# An antibody Fv against FAD assembly factor SdhE

The target is FAD assembly factor SdhE from Rhodobacterales: MKQSSSKEPRDIREKRLRMRSMRRGTKEMDIILEGFVAMSLSNFDNGTLDEYEALLDENDQDLYQWISGQTDIPSQHTKVINLIKTYLHHKRG

The starting Fv, numbered sequentially along each chain: VH: EVQLVQSGAEVKKPGESLKISCKGSGYGSPIPLIGWVRQMPGKGLEWMGIILPEFNVARYSPSFQGQVTISADKSISTAYLQWSSLKASDTAMYYCARLDKATDSLAFWGQGTLVTVSS VL: DIQMTQSPSSLSASVGDRVTITCRASQSVGNSLNWYQQKPGKAPKLLIYAASSLQSGVPSRFSGSGSGTDFTLTISSLQPEDFATYYCQQNYSLPMTFGQGTKVEVK

Here is the predicted structure of the unmutated complex.
């Protein structure tokens, strides 16, 4: 399969990533990621979108443990996990 | 043993505010998801929304979005359901329930809080 | 949002009867379908989860079947304590919608 440098249009990519964010394996991650992408996804540059897409390949238990601070964040995910944590901090009442 | 204990019955007038509570016990960290369910007199169950108390982030049914506020204080294992201005049509029984991960269902329910709103 | 439609809305039955209640989803929910029992003045009680799995402590006369859009709750031999209202609920996606309920009454 060849997804060459003539990339998927940005609006199609965002729709696909929103779908992946809303259809997770746990309700916790559904809630977190749906809110995060609603607020943040459209503002990402392509490099950050690439990193977010890579994060979505991880399983939900690991994601939750990193976001909640139960385990250390792998270095390749530090930027995006910290963006999610910043989003959640702003949502605290 | 998991228990959800809700605050007591309320008698209110239209236009008044109200915040009812659902206190859980037996939680570790992270605190489980808590849902709120309305049952109007003689009617069925309506899912209102669900909260992730760890981050105080809620998601609502479209019918309840903007009508109520769901919140939590994880330090005391308590979820809240709140109205800024009650209407007579808010008269109902309100249940909280914990999402059980083993069954992916609302397996644990509070006893209910009856809210009566009348002139 | 996924709408859940139960039938019938109510039924009359006698002790010993076989009772069947159906639930239809507006789109596929796989096997993510729960059944609850509610008696007057009480909180709902989980009976069946994942379409067909019996919750601990629930009598074996209760069974669930179906997948996708069409689901059935069966009580093989109705007992006096089974006169109640029954609700289905999809747990496939948020919002976790309930059916409108089926009241099982004494004949």
């Amino acid at each position: 399969m060849k997804q060459s440098s003539s990339k998927e249009p940005r609006d199609i990519r965002e729709k696909r990533l929103r779908m992946r964010s809303m259809r997770r394996g746990t309700k916790e991650m559904d809630i977190i990621l749906e809110g995060f992408v609603a607020m943040s996804l459209s503002n990402f540059d392509n490099g950050t979108l690439d990193e977010y897409e890579a994060l979505l390949d991880e399983n939900d238990q690991d994601l939750y443990q990193w976001i909640s601070g139960q385990t250390d964040i792998p270095s390749q995910h530090t930027k995006v996990i910290n963006l999610i944590k910043t989003y959640l901090h702003h949502k605290r009442g | 043993e998991v228990q959800l204990v809700q605050s007591g019955a309320e008698v209110k007038k239209p236009g008044e505010s109200l915040k009812i509570s659902c206190k859980g016990s037996g939680y570790g960290s992270p605190i489980p998801l808590i849902g709120w369910v309305r049952q109007m007199p003689g009617k069925g169950l309506e899912w209102m929304g669900i909260i992730l108390p760890e981050f105080n982030v809620a998601r609502y049914s479209p019918s309840f979005q903007g009508q109520v506020t769901i919140s939590a204080d994880k330090s005391i294992s308590t979820a809240y359901l709140q109205w800024s201005s009650l209407k007579a049509s808010d008269t109902a029984m309100y249940y909280c329930a914990r999402l059980d991960k083993a069954t992916d269902s609302l397996a644990f329910w509070g006893q209910g809080t009856l809210v009566t709103v009348s002139s | 949002d996924i709408q859940m439609t139960q039938s019938p809305s109510s039924l009359s039955a006698s002790v010993g009867d076989r009772v069947t209640i159906t639930c239809r989803a507006s789109q596929s929910v796989g096997n993510s379908l729960n059944w609850y029992q509610q008696k007057p003045g009480k909180a709902p009680k989980l009976l069946i989860y994942a379409a067909s799995s019996l919750q601990s402590g629930v009598p074996s006369r209760f069974s669930g079947s179906g997948s996708g859009t069409d689901f059935t709750l069966t009580i093989s031999s109705l007992q006096p304590e089974d006169f109640a209202t029954y609700y289905c609920q999809q747990n496939y996606s948020l919002p976790m919608t309930f059916g409108q309920g089926t009241k099982v009454e004494v004949k």

All complexes described here are computer models, and the binding outcomes drawn from them are predictions, not measurements.

## The heavy chain over the target's K27–I32 helix

The first design makes the replacement H:L99S in CDR-H3, where the leucine packs against the target's K27 (H: and L: mark the binder's heavy and light chains; target residues have no prefix). Computed binding goes down, so the starting Fv remains the reference, the best design so far and the base for the next. The serine holds no steady contact, and H:R59 stops packing on E34. A lysine has a long hydrocarbon stem, and serine is probably too short and polar to cover it.

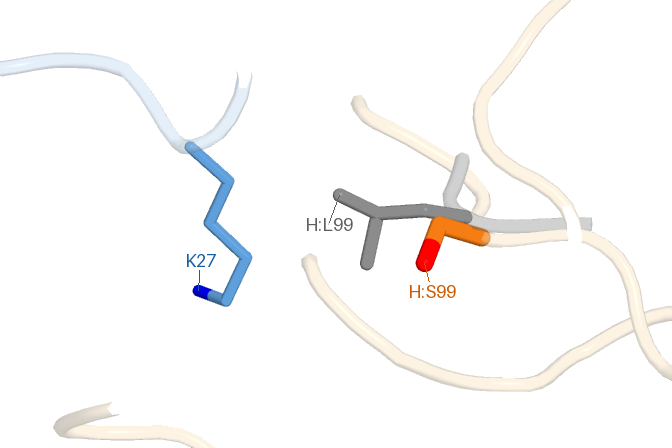
H:L99S beside K27, with the old side chain in gray, the new one in orange and the target in blue. Dashes in these pictures mark polar contacts in a single prediction; the text follows the consensus of the predictions, so the two can differ.

H:I50N replaces a CDR-H2 isoleucine that rests on the target's I31. The design is inferior by the score. The asparagine makes no lasting contact and the Fv adopts a different pose, perhaps because an amide sits poorly in these nonpolar surroundings.

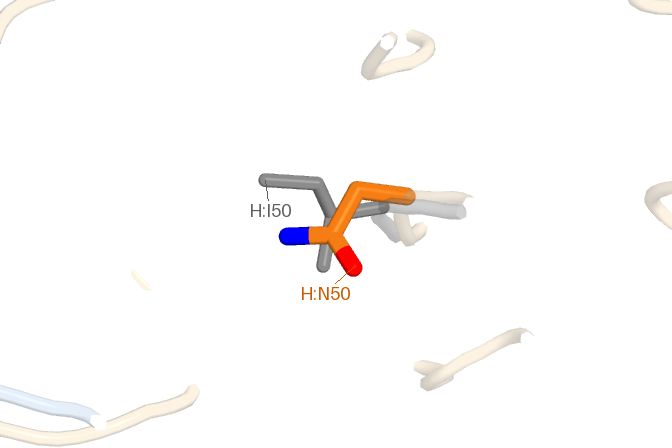
H:I50N, with the old binder laid onto the new pose and no target residue close enough to draw.

H:L33Q + H:L52M changes two leucines, the first in CDR-H1 against K27, E28 and I31, the second in CDR-H2 against E28 and I32. Predicted binding is far weaker, and the model cannot place the Fv with confidence. Methionine is still hydrophobic, which makes the polar glutamine the likelier culprit, but the two are not tested apart.

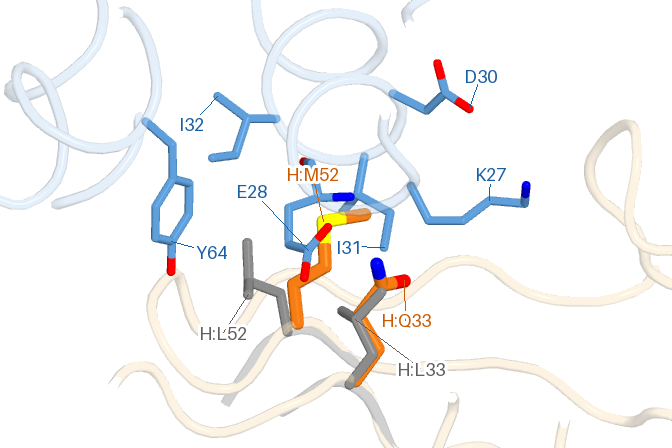
H:L33Q + H:L52M laid onto the reference pose, with K27, E28, D30, I31, I32 and Y64.

Next comes H:L52N + H:F55W + H:L99Y + L:Y92E. Besides the leucines on E28, I32 and K27, this alters H:F55, which lies against I32, Y64, I67, S68 and L88, and L:Y92, which grazes R23 and K27. Computed binding drops steeply, again without a reliable pose. A polar group by I32 or an oversized ring at H:55 could each be responsible.

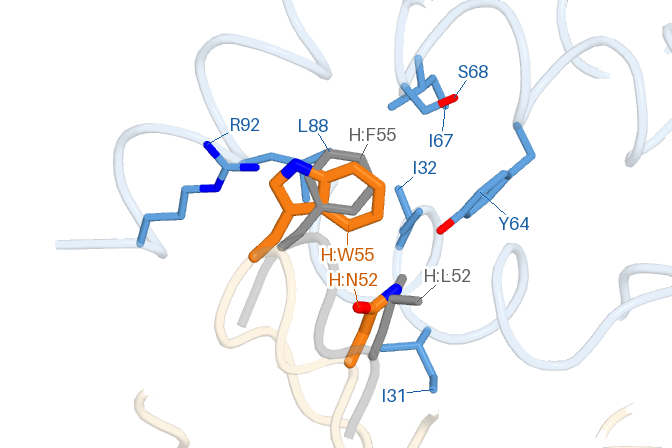
H:F55W and H:L52N, with I31, I32, Y64, I67, S68, L88 and R92.

## The heavy-chain loops and the CDR-L3 edge

H:I31G + H:A102S alters one residue in CDR-H1 and one in CDR-H3, neither in steady contact with the target. The pair is predicted to be helpful and becomes the reference. The new residues make no steady contact either, so the interface offers no direct explanation; glycine may let CDR-H1 settle more comfortably.

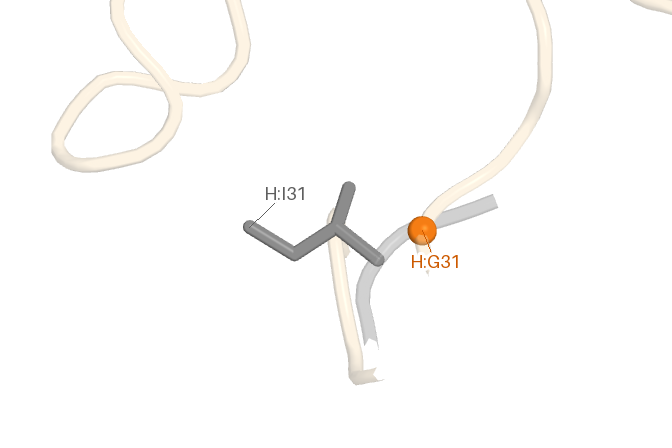
H:I31G, with no target residue near enough to draw.

In H:F55N + L:N91Q + L:S93W + L:L94E, the phenylalanine, which now also touches R92, changes along with three CDR-L3 residues. L:N91 hydrogen-bonds to K27 through its backbone, L:S93 brushes R23, and L:L94 packs on K27. The combination is predicted to be very harmful, and no dependable pose emerges. Taking the ring away from a largely hydrophobic patch is a plausible cause, though the light-chain replacements may contribute.

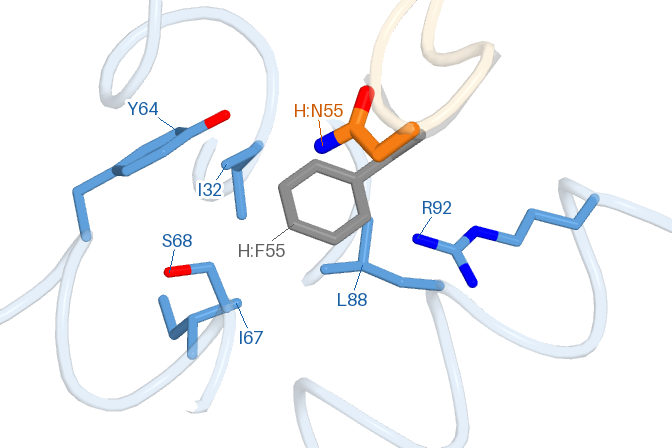
H:F55N laid onto the reference pose, with I32, Y64, I67, S68, L88 and R92.

H:A58T + L:N91S pairs a CDR-H2 alanine that only skims I31 with the asparagine whose backbone bonds to K27. Predicted binding is weaker. Both interactions persist, the hydrogen bond presumably because it needs no particular side chain. H:K101 gains packing on E28 and L:L94 on I31, while the backbone of H:E54 loses a hydrogen bond to R92. These mixed shifts give no clear reason for the decline.

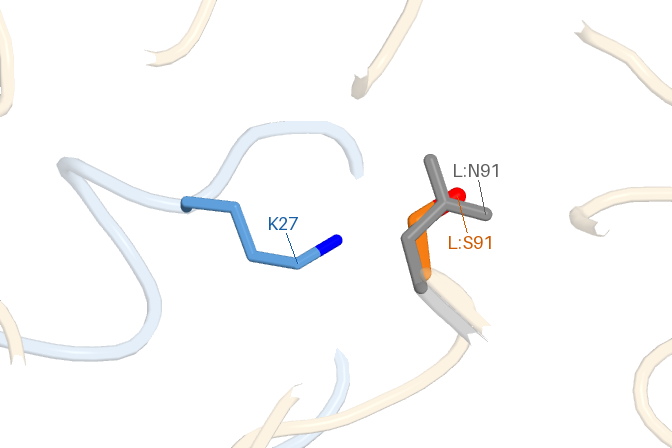
L:N91S next to K27.

L:S32D puts a charge on a CDR-L1 position with no steady target contact. It is predicted to be harmless but brings no gain, and is not kept. The aspartate finds no partner on the target. The H:E54 bond to R92 disappears here too, which suggests it is worth little.

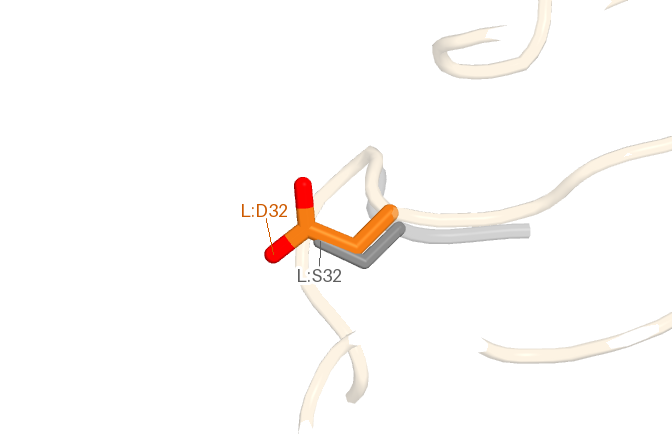
L:S32D, with no target residue within drawing range.

## The Y64 patch and the surroundings of K27

H:F55Y + L:L94Y brings tyrosine to the ring site by Y64 and to the leucine site on K27. By the score, this design is far inferior. H:Y55 keeps I32, Y64, L88 and R92 but lets go of I67 and S68. L:Y94 packs on K27, D30 and I31 and hydrogen-bonds to the K27 backbone, H:E54 forms a salt bridge with R92, and H:N56 bonds to the K91 backbone. The added polar contacts do not rescue the design. The hydroxyl at H:55 may unseat the ring, although the bulkier L:Y94 could also be at fault.

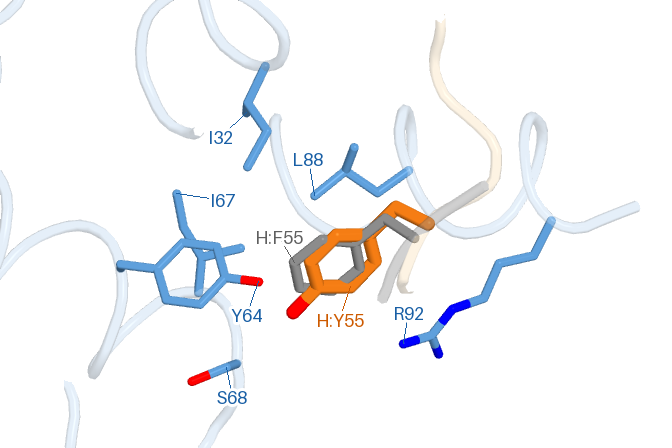
H:F55Y among I32, Y64, I67, S68, L88 and R92.

H:L99Y + H:K101A + H:D104S + L:L94V changes both leucines on K27, together with two CDR-H3 residues that form salt bridges, H:K101 with E28 and H:D104 with K27. Computed binding falls. The tyrosine still packs on K27, but the alanine, serine and valine have no steady contacts, and L:M96 comes off K27 too. Despite some added packing on I31, losing both charge pairs and much of the cover around the lysine probably accounts for the result.

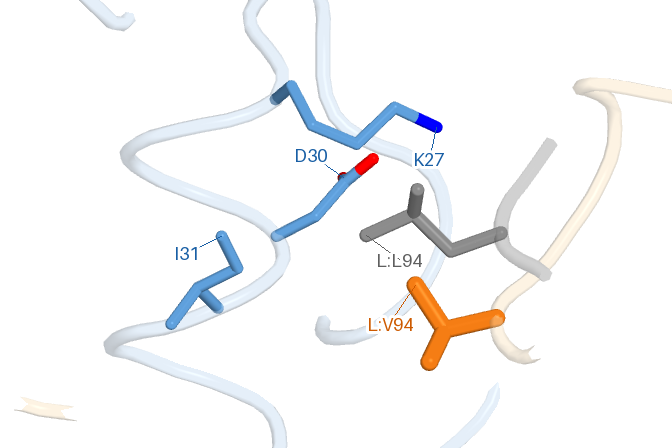
L:L94V, with K27, D30 and I31.

H:L52D + H:L99R puts charges in place of the leucine on E28 and I32 and the leucine on K27. Predicted binding is much weaker, and the pose becomes uncertain. Each new charge would face one of the same sign, aspartate by E28 and arginine by K27, so repulsion likely compounds the loss of hydrophobic packing.

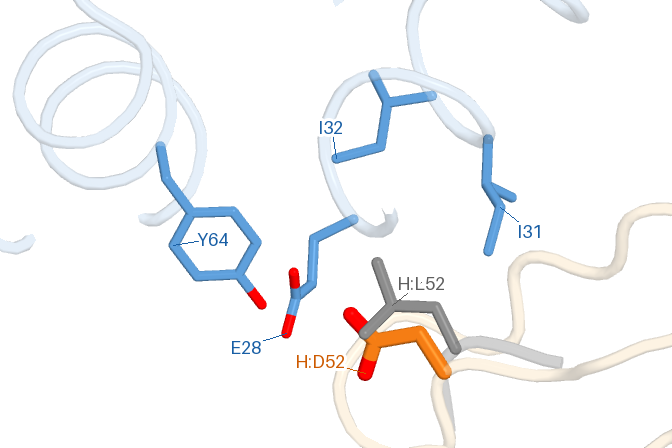
H:L52D laid onto the reference pose, with E28, I31, I32 and Y64.

## CDR-L3 and neighboring loops

H:P32G + H:A107L + L:N91S + L:S93T combines two heavy-chain positions that make no steady contact with the backbone partner of K27 and the serine that brushes R23. Computed binding goes up, and all four replacements enter the reference. L:S91 keeps the hydrogen bond, L:T93 still only brushes R23, and the heavy-chain pair stays out of contact. L:L94 now reaches I31, but it also did so in the inferior H:A58T + L:N91S design. The benefit may instead come from loop shape, and no single replacement can be credited.

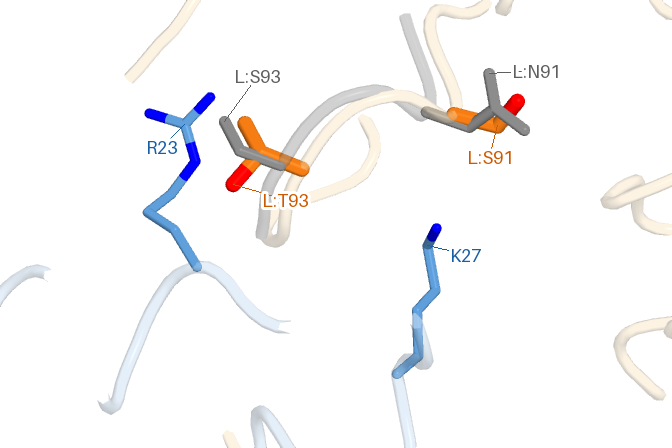
L:N91S and L:S93T, with R23 and K27.

L:M96W enlarges a CDR-L3 methionine that packs on K27. On its own, it is predicted to be severely harmful. The tryptophan still touches the lysine, but L:L94 loses both K27 and I31. The rigid indole seems to crowd a space that flexible methionine fits, displacing its neighbor from the target.

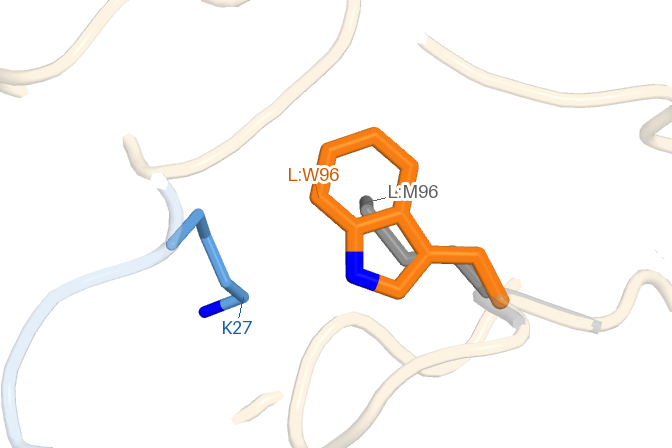
L:M96W against K27.

H:A58T + L:V29I revisits the alanine at the edge of I31 and adds a CDR-L1 valine with no steady contact. The design comes out inferior by the score. Neither new residue holds on to the target, H:I50 slips off I31, and H:F55 picks up R92. Both designs carrying H:A58T have now fared worse, casting suspicion on the branched threonine, though it never appears alone.

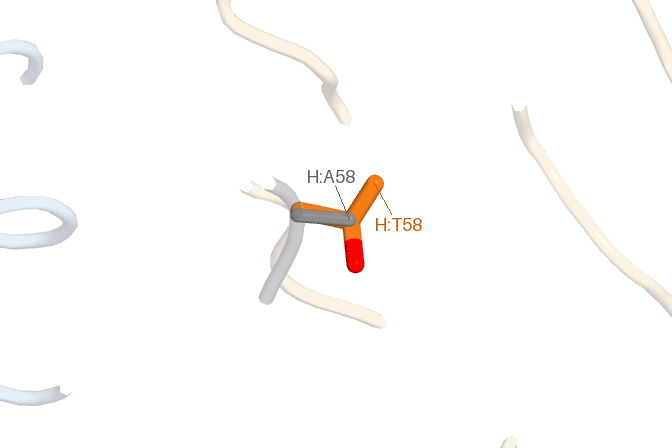
H:A58T, with no target residue close enough to show.

L:P95V replaces a proline that has no steady target contact and sits between L:L94 and L:M96. Predicted binding is stronger, and this becomes the reference. The valine stays out of contact, but L:L94 extends its packing to D30, and H:L52 gains I31 as H:I50 loses it. Removing the proline's backbone constraint probably lets CDR-L3 lie better against the helix.

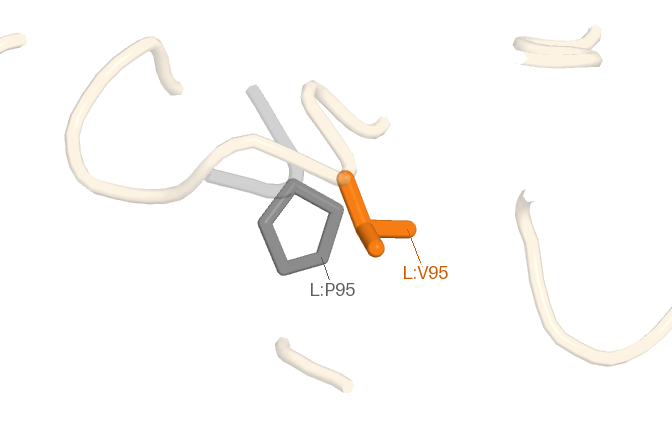
L:P95V, with no target residue near enough to show.

## Around E34 and the target's C-terminal loop

H:R59K swaps a CDR-H2 arginine that packs on I31 and forms a salt bridge with E34. Computed binding is about level, and the reference keeps arginine. Lysine reproduces both interactions, suggesting that a positive charge on a long stem is what this position needs.

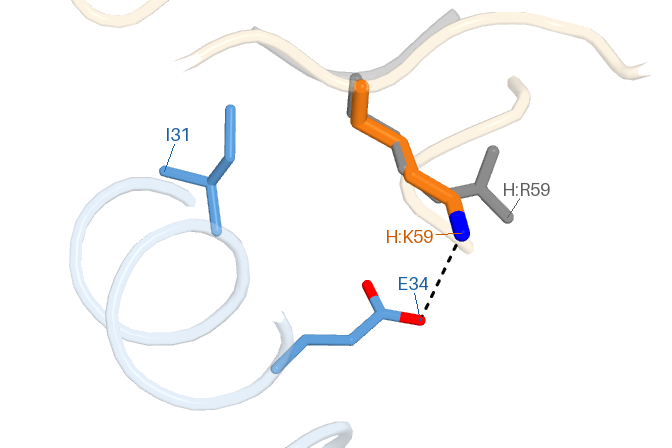
H:R59K with I31 and E34.

H:I50M + L:L94E changes an isoleucine now only marginally touching I31 and the leucine that spans K27, D30 and I31. Computed binding goes down sharply. The methionine packs on I31 and H:R59 gains a hydrogen bond to the I31 backbone, but the glutamate gives up the leucine's packing and lies near the equally negative E34, while H:V57 loses K91. The glutamate is the likelier cause, though it is not isolated.

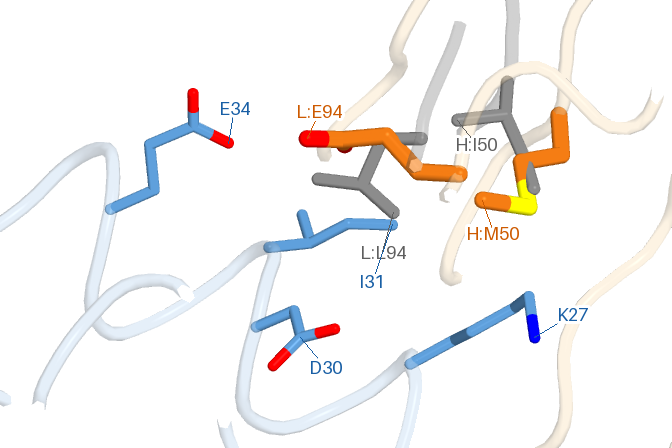
L:L94E + H:I50M, with K27, D30, I31 and E34.

H:N56G + L:N31T alters a CDR-H2 asparagine that grazes K91 and R92 and a CDR-L1 asparagine with no steady contact. Predicted binding is essentially unchanged, and the pair is not carried forward. The glycine lightly touches K91, R92 and G93, and the threonine stays clear, so both side chains look peripheral.

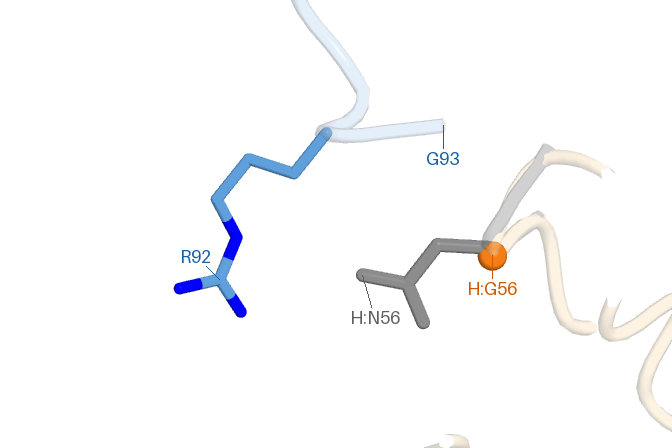
H:N56G near R92 and G93.

## What the target asks of a binder

The best design is the reference established by L:P95V, carrying H:I31G + H:P32G + H:A102S + H:A107L + L:N91S + L:S93T + L:P95V. Its predicted binding is far stronger than that of the starting Fv, and its interface is modelled with confidence.

Its sequence: VH: EVQLVQSGAEVKKPGESLKISCKGSGYGSPGGLIGWVRQMPGKGLEWMGIILPEFNVARYSPSFQGQVTISADKSISTAYLQWSSLKASDTAMYYCARLDKSTDSLLFWGQGTLVTVSS VL: DIQMTQSPSSLSASVGDRVTITCRASQSVGNSLNWYQQKPGKAPKLLIYAASSLQSGVPSRFSGSGSGTDFTLTISSLQPEDFATYYCQQSYTLVMTFGQGTKVEVK

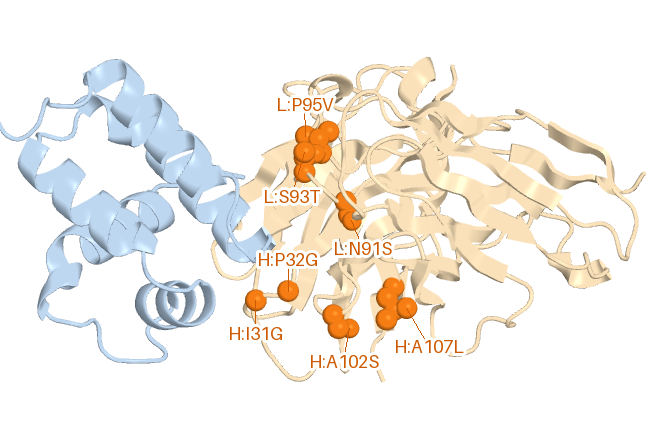
The final complex, with the target in pale blue, the binder in pale orange and the side chains that differ from the start as orange spheres.

The predictions favor close hydrophobic cover of the helix from K27 to I32. Leucines at H:33 and H:52 lie over E28 and the target's isoleucines, with H:V57 between I31 and K91. Leucines at H:99 and L:94 and methionine at L:96 surround the stem of K27, and L:Y92 packs on R23. Phenylalanine at H:55 fills the patch formed by I32, Y64, I67, S68 and L88; every design that replaces it scores far lower, though each carries other replacements too.

The favored designs also keep complementary charges: H:D104 for K27, H:K101 for E28, and arginine or lysine at H:59 for E34. The hydrogen bond from L:91 to K27 uses the binder's backbone and survives with either asparagine or serine.

The predicted gains come from positions with little or no side-chain contact, most clearly L:95, so loop shape is the promising thing to vary. The predictions argue against polar or charged residues at the hydrophobic sites, including H:50, against like charges facing K27, E28 or E34, and against bulkier rings at L:96 and probably H:55.